The binder covered a largely hydrophobic surface of the UspA domain-containing protein, where an exposed β-strand lay among nonpolar side chains from neighbouring helices, with loops and charged residues around the rim. The binder was a 79-residue miniprotein. All structures and binding effects described here came from computed models of the complex, not from measurement.

Target sequence: MMNRIFVAVDDSSPALAAATFAIRLVLEQPAELHFVTINEPGRDSDIILRYVSSLAADAGVAASVEKCDGDHPFDALLVAAQLWKADLIIMGRSDMRRPGQPYVGSQTEHLLEFTHLPVLVVPDPEKSPQ

Starting binder sequence: DPKRITVRFEFETKDGHVFIAVANIPRDDDSDELTEEEREEAREQGRRFATIMKAAGAYMTIVSVSEDGKTLTIRIVLV

In silico complex, binder last:
């Protein structure tokens, strides 16, 4: 059952696509929505989370937010998803390496190998489909 | 390494974009063939993702199923 949706976001266009898709899902079928970003040097986590929260608010969707720290950011994301009791992880695609074969990026592939939770990877509408 | 089956769903839209959904199913059996319990769990995960994709305004037609080692890939065309 997809009642608790955990969305990993950063300041990239794929993350925006993931957030937008998640907001649309909650509009169609009410669920709890949680946006999470990894704290990294050179990125403003508060700006990222305020932006995706404002997208949700503009659509009339409530969302909670969280910042993750740690030397191993994918492990931190997995722990955060488990503690929040997520039913689904949503994230954006990082790139398209091969024509005709979808690729989600090495970091995303690592997360997929270590989570027991279902994961949905949302395509970037700004990229060519290849 | 715990034994598991990765079920990878590739949902292709009319404009050629692909959503990728992944679920992992633990394996209890050493045989090369999936058990009925494993197949039913894969179907359950597929139904959950199909519900998500339907909420995004798409209907789906399954076009292929393949297996590559420990990964079952199901490709679905959204209409």
């Amino acid at each position: 059952m997809m009642n608790r949706i955990f969305v990993a976001v950063d300041d990239s266009s794929p993350a925006l696509a993931a957030a937008t898709f998640a907001i649309r899902l909650v509009l169609e079928q009410p669920a709890e929505l949680h946006f999470v970003t990894i704290n990294e040097p050179g990125r403003d986590s508060d700006i990222i989370l305020r932006y995706v929260s404002s997208l949700a608010a503009d659509a009339g969707v409530a969302a909670s937010v969280e910042k993750c720290d740690g030397d191993h950011p994918f492990d931190a994301l997995l722990v955060a998803a488990q503690l929040w009791k997520a039913d689904l992880i949503i994230m954006g695609r990082s790139d398209m390496r091969r024509p005709g074969q979808p690729y989600v990026g090495s970091q995303t592939e690592h997360l997929l190998e270590f989570t027991h939770l279902p994961v949905l990877v949302v395509p970037d509408p700004e990229k060519s489909p290849q | 390494d715990p034994k598991r089956i990765t079920v990878r769903f590739e949902f292709e839209t009319k404009d050629g974009h692909v959503f990728i959904a992944v679920a992992n199913i633990p394996r209890d059996d050493d045989s090369d063939e999936l058990t009925e319990e494993e197949r039913e769990e894969a179907r359950e995960q597929g139904r959950r993702f199909a519900t998500i994709m339907k909420a995004a305004g798409a209907y789906m037609t399954i076009v292929s199923v393949s297996e590559d080692g420990k990964t079952l890939t199901i490709r679905i065309v959204l209409v």

In the starting model, the binder's second strand paired with the exposed strand, Ile20 and Val22 making backbone hydrogen bonds to target Val121 and Val119. Binder Phe19 lay against target Phe21, Leu120, Val122 and Pro123. The binder's first helix covered the adjoining surface with Arg48, Phe49 and Ile52, while Arg4 and Arg8 of its first strand reached target Glu113 and Glu109.

Trial 1 changed Gln45 to Arg in the binder's first helix and scored below the starting design. The glutamine had only grazed target Pro118, and the arginine found no lasting partner. These contacts did not explain the decline.

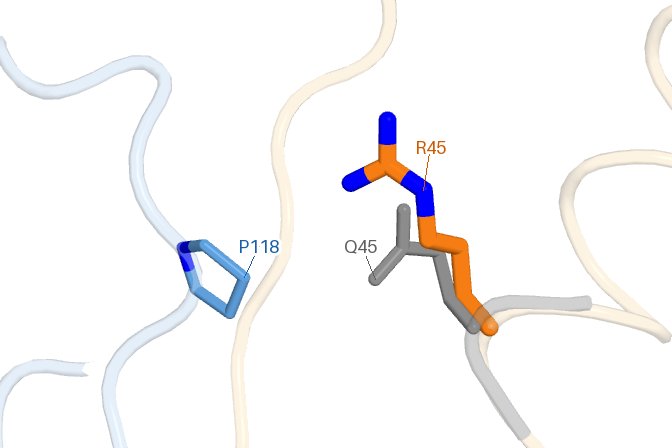
Gln45 to Arg beside target Pro118, with the old side chain in gray, the new one in orange and the target in blue. Throughout, dashed lines are the polar contacts of just the one model drawn; the discussion ignores those that don't recur across predictions.

Trial 2 combined Arg8 to Tyr with Asn24 to Asp, on the first and second strands, and underperformed the starting design in silico. Tyrosine rested on target Pro102 and Val104, giving up the arginine's salt bridge to Glu109 and hydrogen bond to the Pro102 backbone. Aspartate bonded to target His116 instead of the Thr115 backbone. Either exchange could have been responsible.

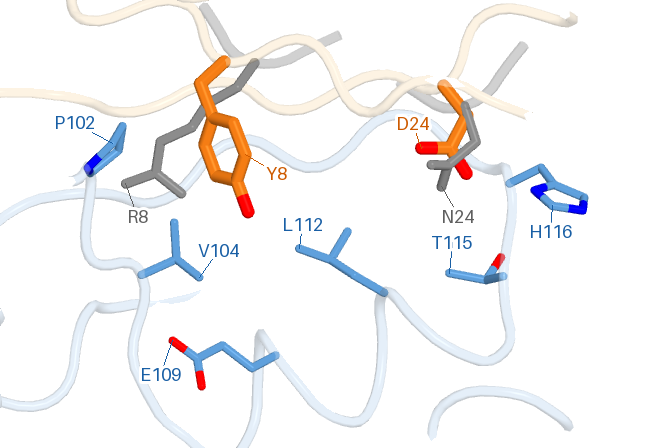
Arg8 to Tyr and Asn24 to Asp, with target Pro102, Val104, Glu109, Thr115 and His116.

In trial 3, Arg4 to His with Ile20 to His was expected to reduce affinity. His20 kept the strand pairing and gained a hydrogen bond to target Arg93, but the shorter His4 lost hold of target Glu113. That loss may have outweighed the gain, although the substitutions were not separated.

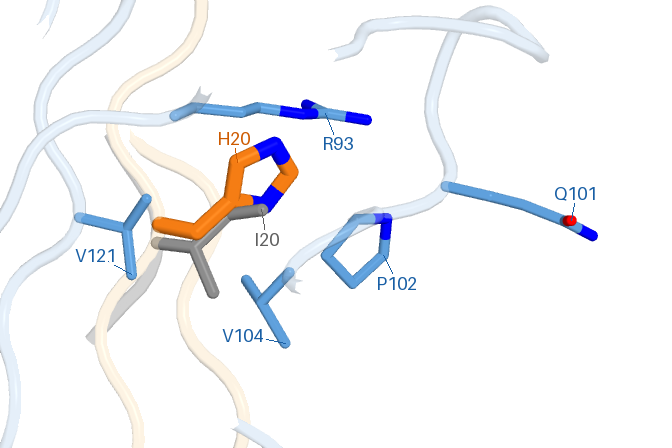
Ile20 to His, with target Arg93, Pro102 and Val121.

Trial 4, Ala55 to Val in the first helix, outperformed the starting design in silico. Alanine had scarcely reached target Leu25 and Glu28. Valine packed against both, as well as target Phe21 and Arg24, and its backbone hydrogen-bonded to Arg24. The small branched side chain probably filled spare room against the target helix. This variant became the running best.

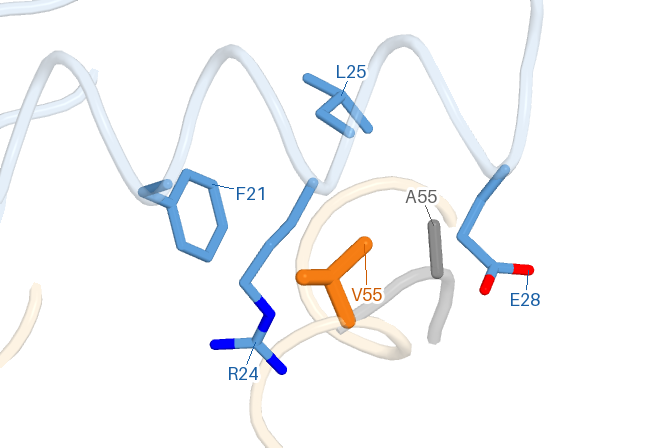
Ala55 to Val, with target Phe21, Arg24, Leu25 and Glu28.

Trial 5 changed Phe19 to Met on the second strand and scored far below the running best. Methionine touched the same target residues, Phe21, Leu120, Val122 and Pro123, so no lost partner accounted for the result. A flexible chain may have covered this patch less closely than a flat, rigid ring.

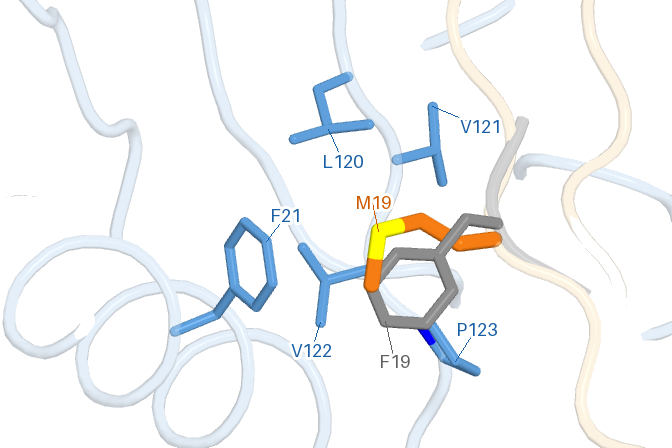
Phe19 to Met among target Phe21, Leu120, Val122 and Pro123.

Ile20 to Phe and Ala56 to Ser, paired in trial 6, were expected to reduce affinity greatly. Phe20 added packing on target Val121, while Ser56 lost the alanine's faint contact with target Phe21. Binder Val55 also came away from target Phe21 and Arg24, suggesting a less favorable seating of the helix despite a new salt bridge from binder Lys54 to target Glu28.

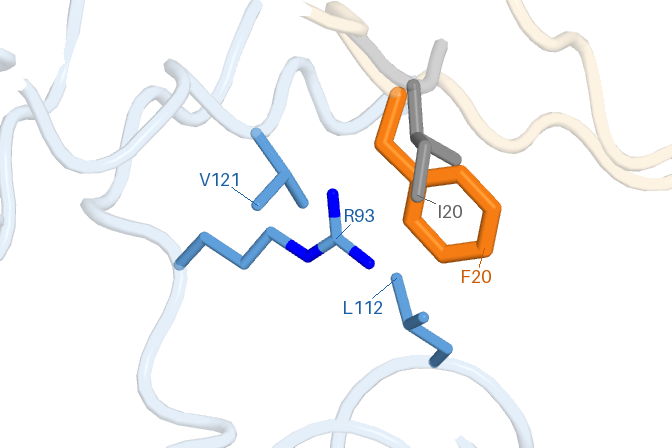
Ile20 to Phe, with target Arg93, Leu112 and Val121.

Trial 7 joined Val22 to Thr with Phe49 to Tyr and underperformed by a wide margin in silico. Threonine preserved the valine's contacts but brought a polar group to the site beside target Leu112. Tyrosine hydrogen-bonded to the target Val119 backbone, and its packing shifted from Pro118 and Val119 to Met1 and Leu120. Either added hydroxyl may have suited its nonpolar surroundings poorly.

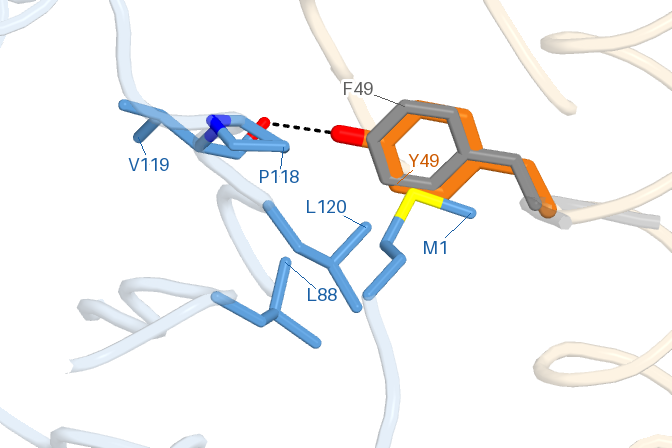
Phe49 to Tyr, with target Met1, Pro118, Val119 and Leu120.

With Arg48 to Pro, trial 8 scored far below the running best. Arginine had leaned on target Met2, whereas the variant could not be placed reliably on the target. Proline lacks the amide hydrogen needed for helical hydrogen bonding and may have distorted the helix carrying binder Phe49 and Ile52.

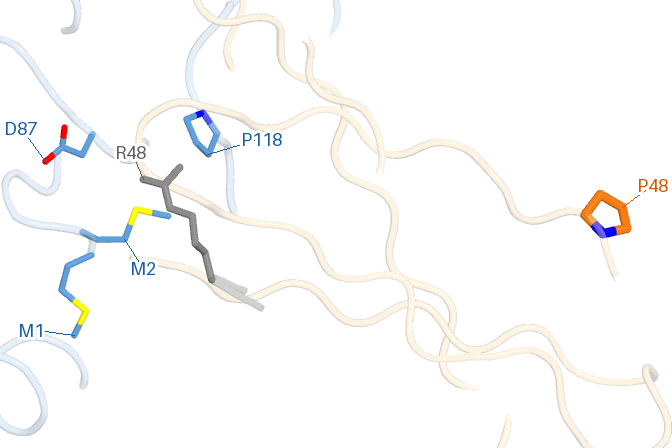
Arg48 to Pro, overlaid on the earlier design's pose, near target Met1, Met2, Asp87 and Pro118.

Trial 9 changed Asp15 to Ser in a loop and Val18 to Ala on the second strand, and was expected to reduce affinity. Position 15 remained at the fringe of target Pro129. Ala18 made a backbone hydrogen bond to target Arg93 and touched Pro102, where valine had made only glancing contacts. These apparent gains left the outcome unexplained.

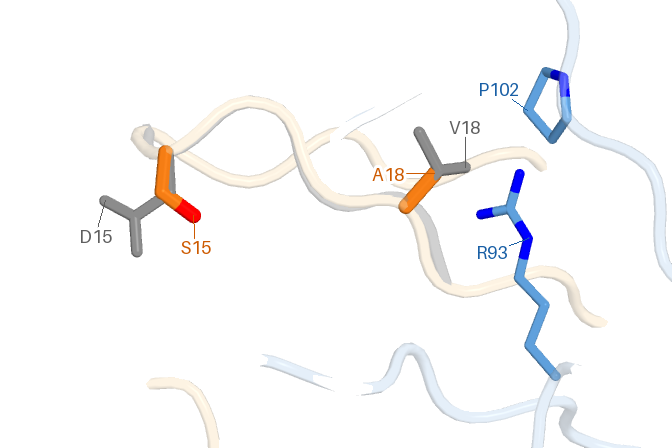
Val18 to Ala and Asp15 to Ser, with target Arg93 and Pro102.

Trial 10 paired Phe19 to Tyr with Ile52 to Val and scored above the running best. Tyrosine kept a ring against target Phe21, Val122 and Pro123 but left Leu120; valine kept target Phe21 and Leu25 but left Met2. Other binder residues took up those surfaces, Phe49 reaching target Met2 and Met53 reaching target Phe21 and Leu120, although Val55 lost target Glu28. The benefit may have come from this shared repacking, and neither substitution could be credited alone. Both were carried forward with Val55.

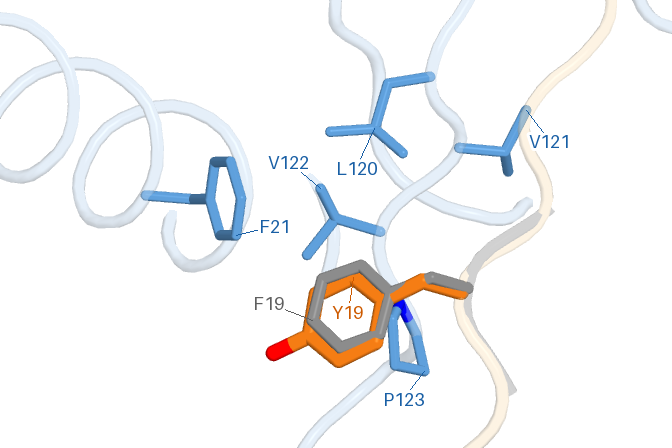
Phe19 to Tyr among target Phe21, Leu120, Val122 and Pro123.

Trial 11 introduced Asn24 to Asp alone and strongly underperformed the new running best in silico. Asparagine had hydrogen-bonded to the backbone of target Leu112 and Thr115. Aspartate, which cannot donate to backbone carbonyls, turned to target His116, as in trial 2. The missing donor was a likely cause, and binder Phe49 and Met53 lost packing as well.

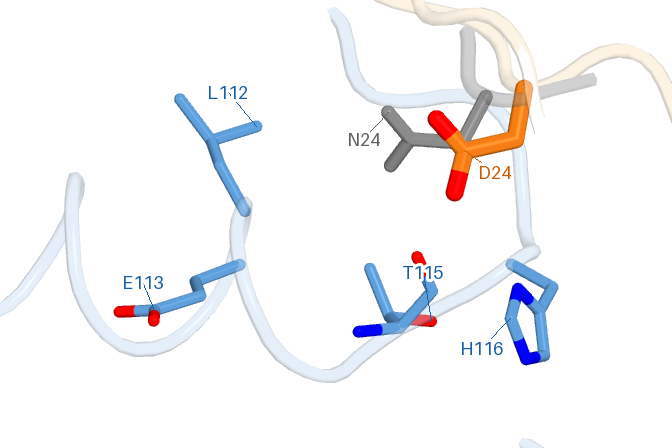
Asn24 to Asp, with target Leu112, Thr115 and His116.

In trial 12, Tyr19 to Ile was expected to reduce affinity sharply. With the ring that had covered target Phe21, Val122 and Pro123 removed, no dependable binding arrangement emerged. Together with the methionine result, this suggested that the site needed an aromatic shape as well as hydrophobicity.

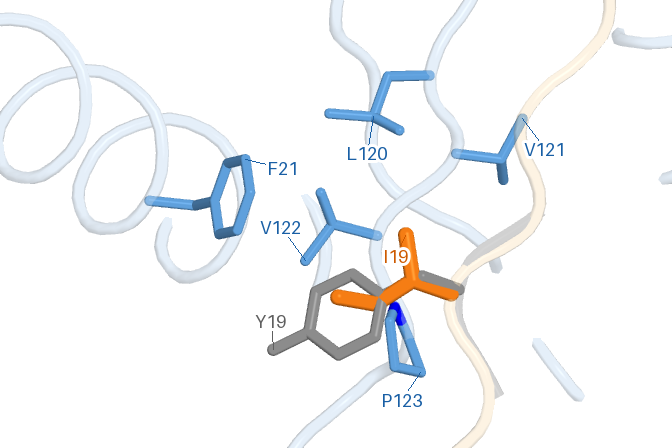
Tyr19 to Ile, with target Phe21, Val122 and Pro123.

Trial 13 combined Ile20 to Phe with Phe49 to Trp and scored far below the running best. Phe20 again touched target Val121. Tryptophan retained target Leu88 and reached Leu120, but gave up Met2, Pro118 and Val119. The larger ring may not have fitted the original site, although Phe20 could also have contributed.

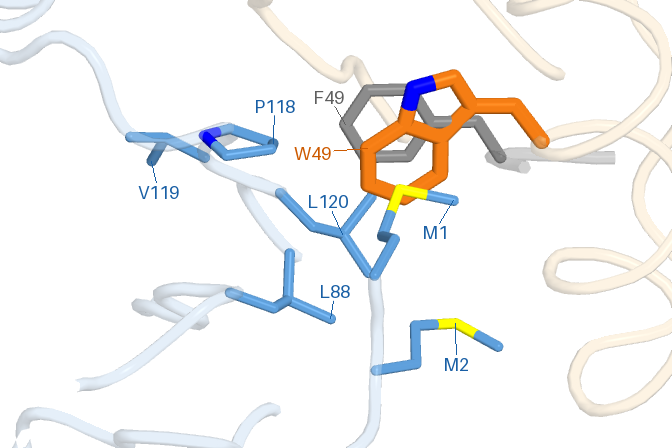
Phe49 to Trp, with target Met2, Leu88, Pro118, Val119 and Leu120.

Thr51 to Tyr and Val52 to Tyr, adjacent on the first helix, underperformed heavily in silico in trial 14. Tyr51 turned a marginal contact with target Gln29 into packing and a hydrogen bond. Tyr52 kept target Leu25 but exchanged Phe21 for Leu88, while binder Phe49 lost target Met2 and Leu88. The added bulk plausibly crowded Phe49 out of place.

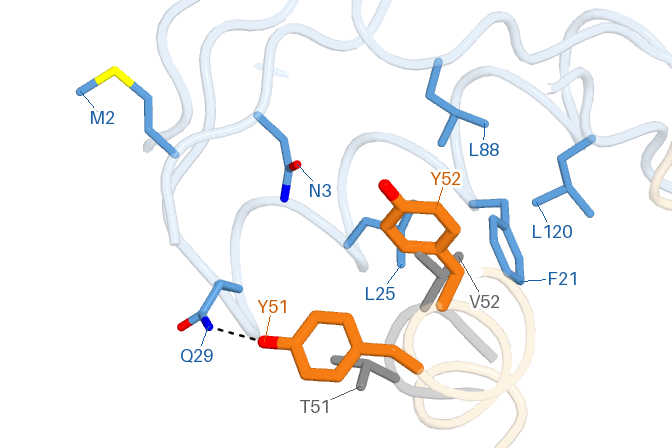
Thr51 to Tyr and Val52 to Tyr, with target Met2, Phe21, Leu25, Gln29 and Leu88.

Trial 15 changed Ile20 to Glu and Val22 to Glu, and scored below the running best. Both positions kept their backbone pairing. Glu20 formed a salt bridge with target Arg93, which lost its bond to the backbone of binder Val18, and Glu22 gave up the packing on target Leu112. The new charge pair may have compensated only in part.

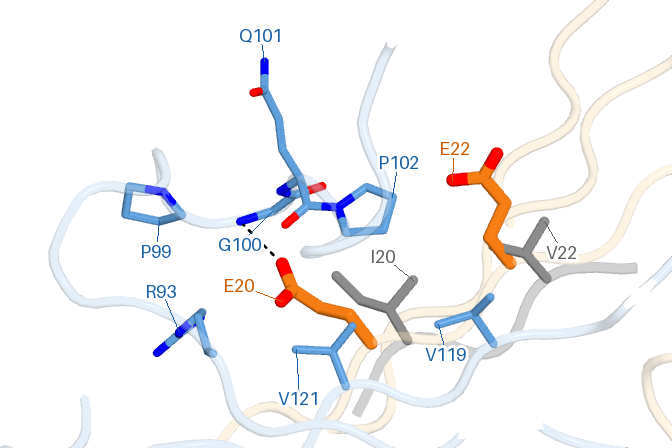
Ile20 to Glu and Val22 to Glu, with target Arg93, Val119 and Val121.

For trial 16, Arg4 to Tyr with Phe49 to Asp, a large reduction in affinity was expected. The model gave no trustworthy placement of the binder. The pair removed the arginine that had held target Glu113 and put a charge where a ring had met target Met2, Leu88, Pro118 and Val119. Burying that carboxylate would probably be costly, but its effect was not isolated.

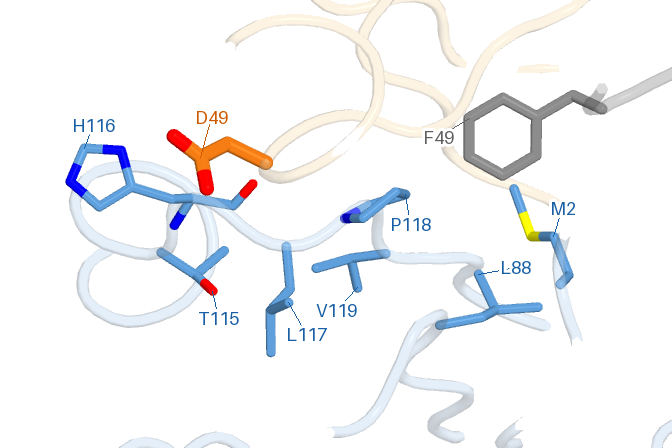
Phe49 to Asp, overlaid on the earlier design's pose, with target Met2, Leu88, Pro118 and Val119.

Trial 17, Val22 to Ala, scored far below the running best. Alanine still paired with target Val119 and touched Leu112, but binder Val18 lost its bond to target Arg93 and binder Phe49 lost target Leu88. Valine favors β-structure and may have steadied the strand. The contacts did not show why the glutamate pair in trial 15 had cost less.

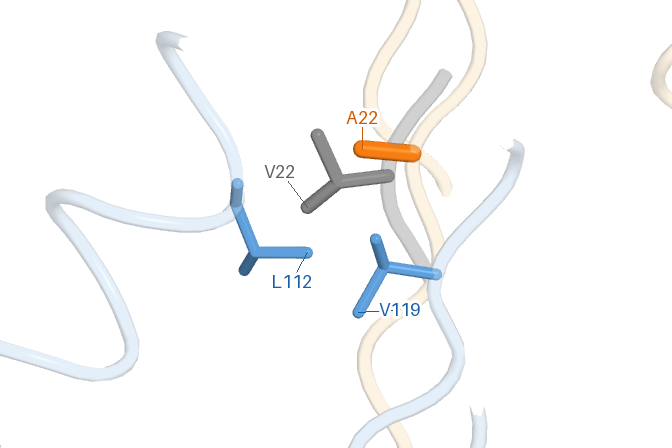
Val22 to Ala, with target Leu112 and Val119.

In trial 18, Phe49 to Leu greatly underperformed in silico. Leucine retained target Met2 but no longer reached Leu88, Pro118 or Val119, and a new contact from binder Ala23 to target Pro118 evidently did not compensate. This single substitution suggested that the reach and flat face of phenylalanine mattered here.

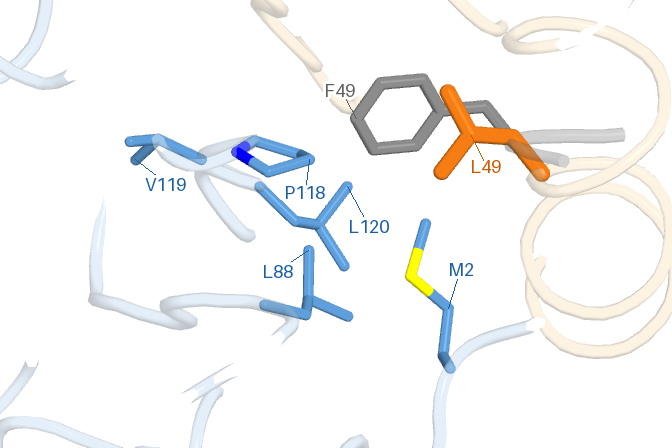
Phe49 to Leu, with target Met2, Leu88, Pro118 and Val119.

Trial 19 changed Ala21 to Tyr on the second strand and was expected to reduce affinity substantially. Alanine had only brushed target Val119 and Leu120. Tyrosine lay against target Pro118 and Leu120, but binder Phe49 lost target Met2, Leu88 and Pro118. The small alanine had apparently left room for that ring to settle.

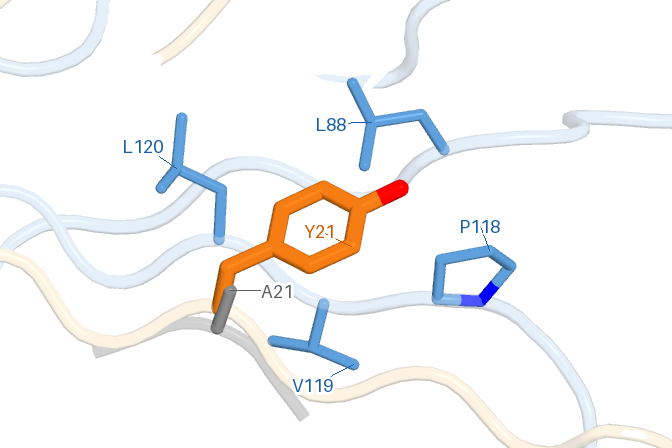
Ala21 to Tyr, with target Leu88, Pro118, Val119 and Leu120.

The best design overall was that of trial 10, carrying Phe19 to Tyr, Ile52 to Val and Ala55 to Val. It scored far above the starting design, and its interface was predicted with confidence.

Final binder sequence: DPKRITVRFEFETKDGHVYIAVANIPRDDDSDELTEEEREEAREQGRRFATVMKVAGAYMTIVSVSEDGKTLTIRIVLV

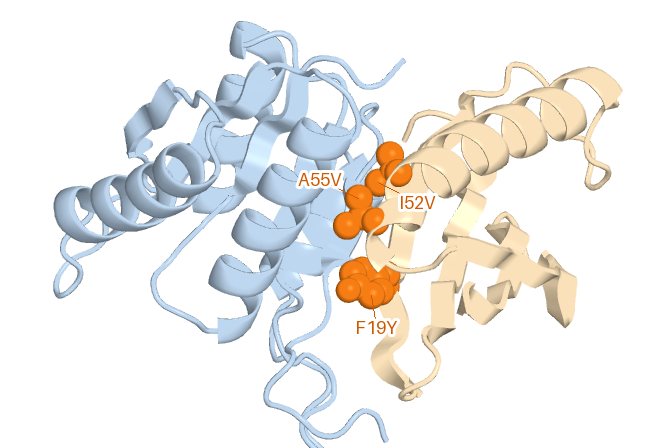
The final complex, with the target in pale blue, the binder in pale orange and the side chains that differ from the start as orange spheres.

The predictions favored a binder that paired its strand with target Val119 and Val121 and packed closely fitted side chains around that pairing. On the binder strand, this meant an aromatic ring at 19, isoleucine at 20, a small residue at 21, valine at 22 against target Leu112, and an amide at 24 able to donate hydrogen bonds to the target backbone. On the binder helix, it meant phenylalanine at 49 for the patch around target Leu88 and Pro118, with moderately sized nonpolar residues at 52, 53 and 55 around target Phe21. The best design also kept binder Arg4 and Arg8, though neither was tested alone.

The predictions disfavored proline within the helix, non-aromatic residues at 19 or 49, aspartate at 24, and bulk that displaced binder Phe49. New hydrogen bonds and salt bridges generally did not rescue a design whose central hydrophobic packing had been disturbed.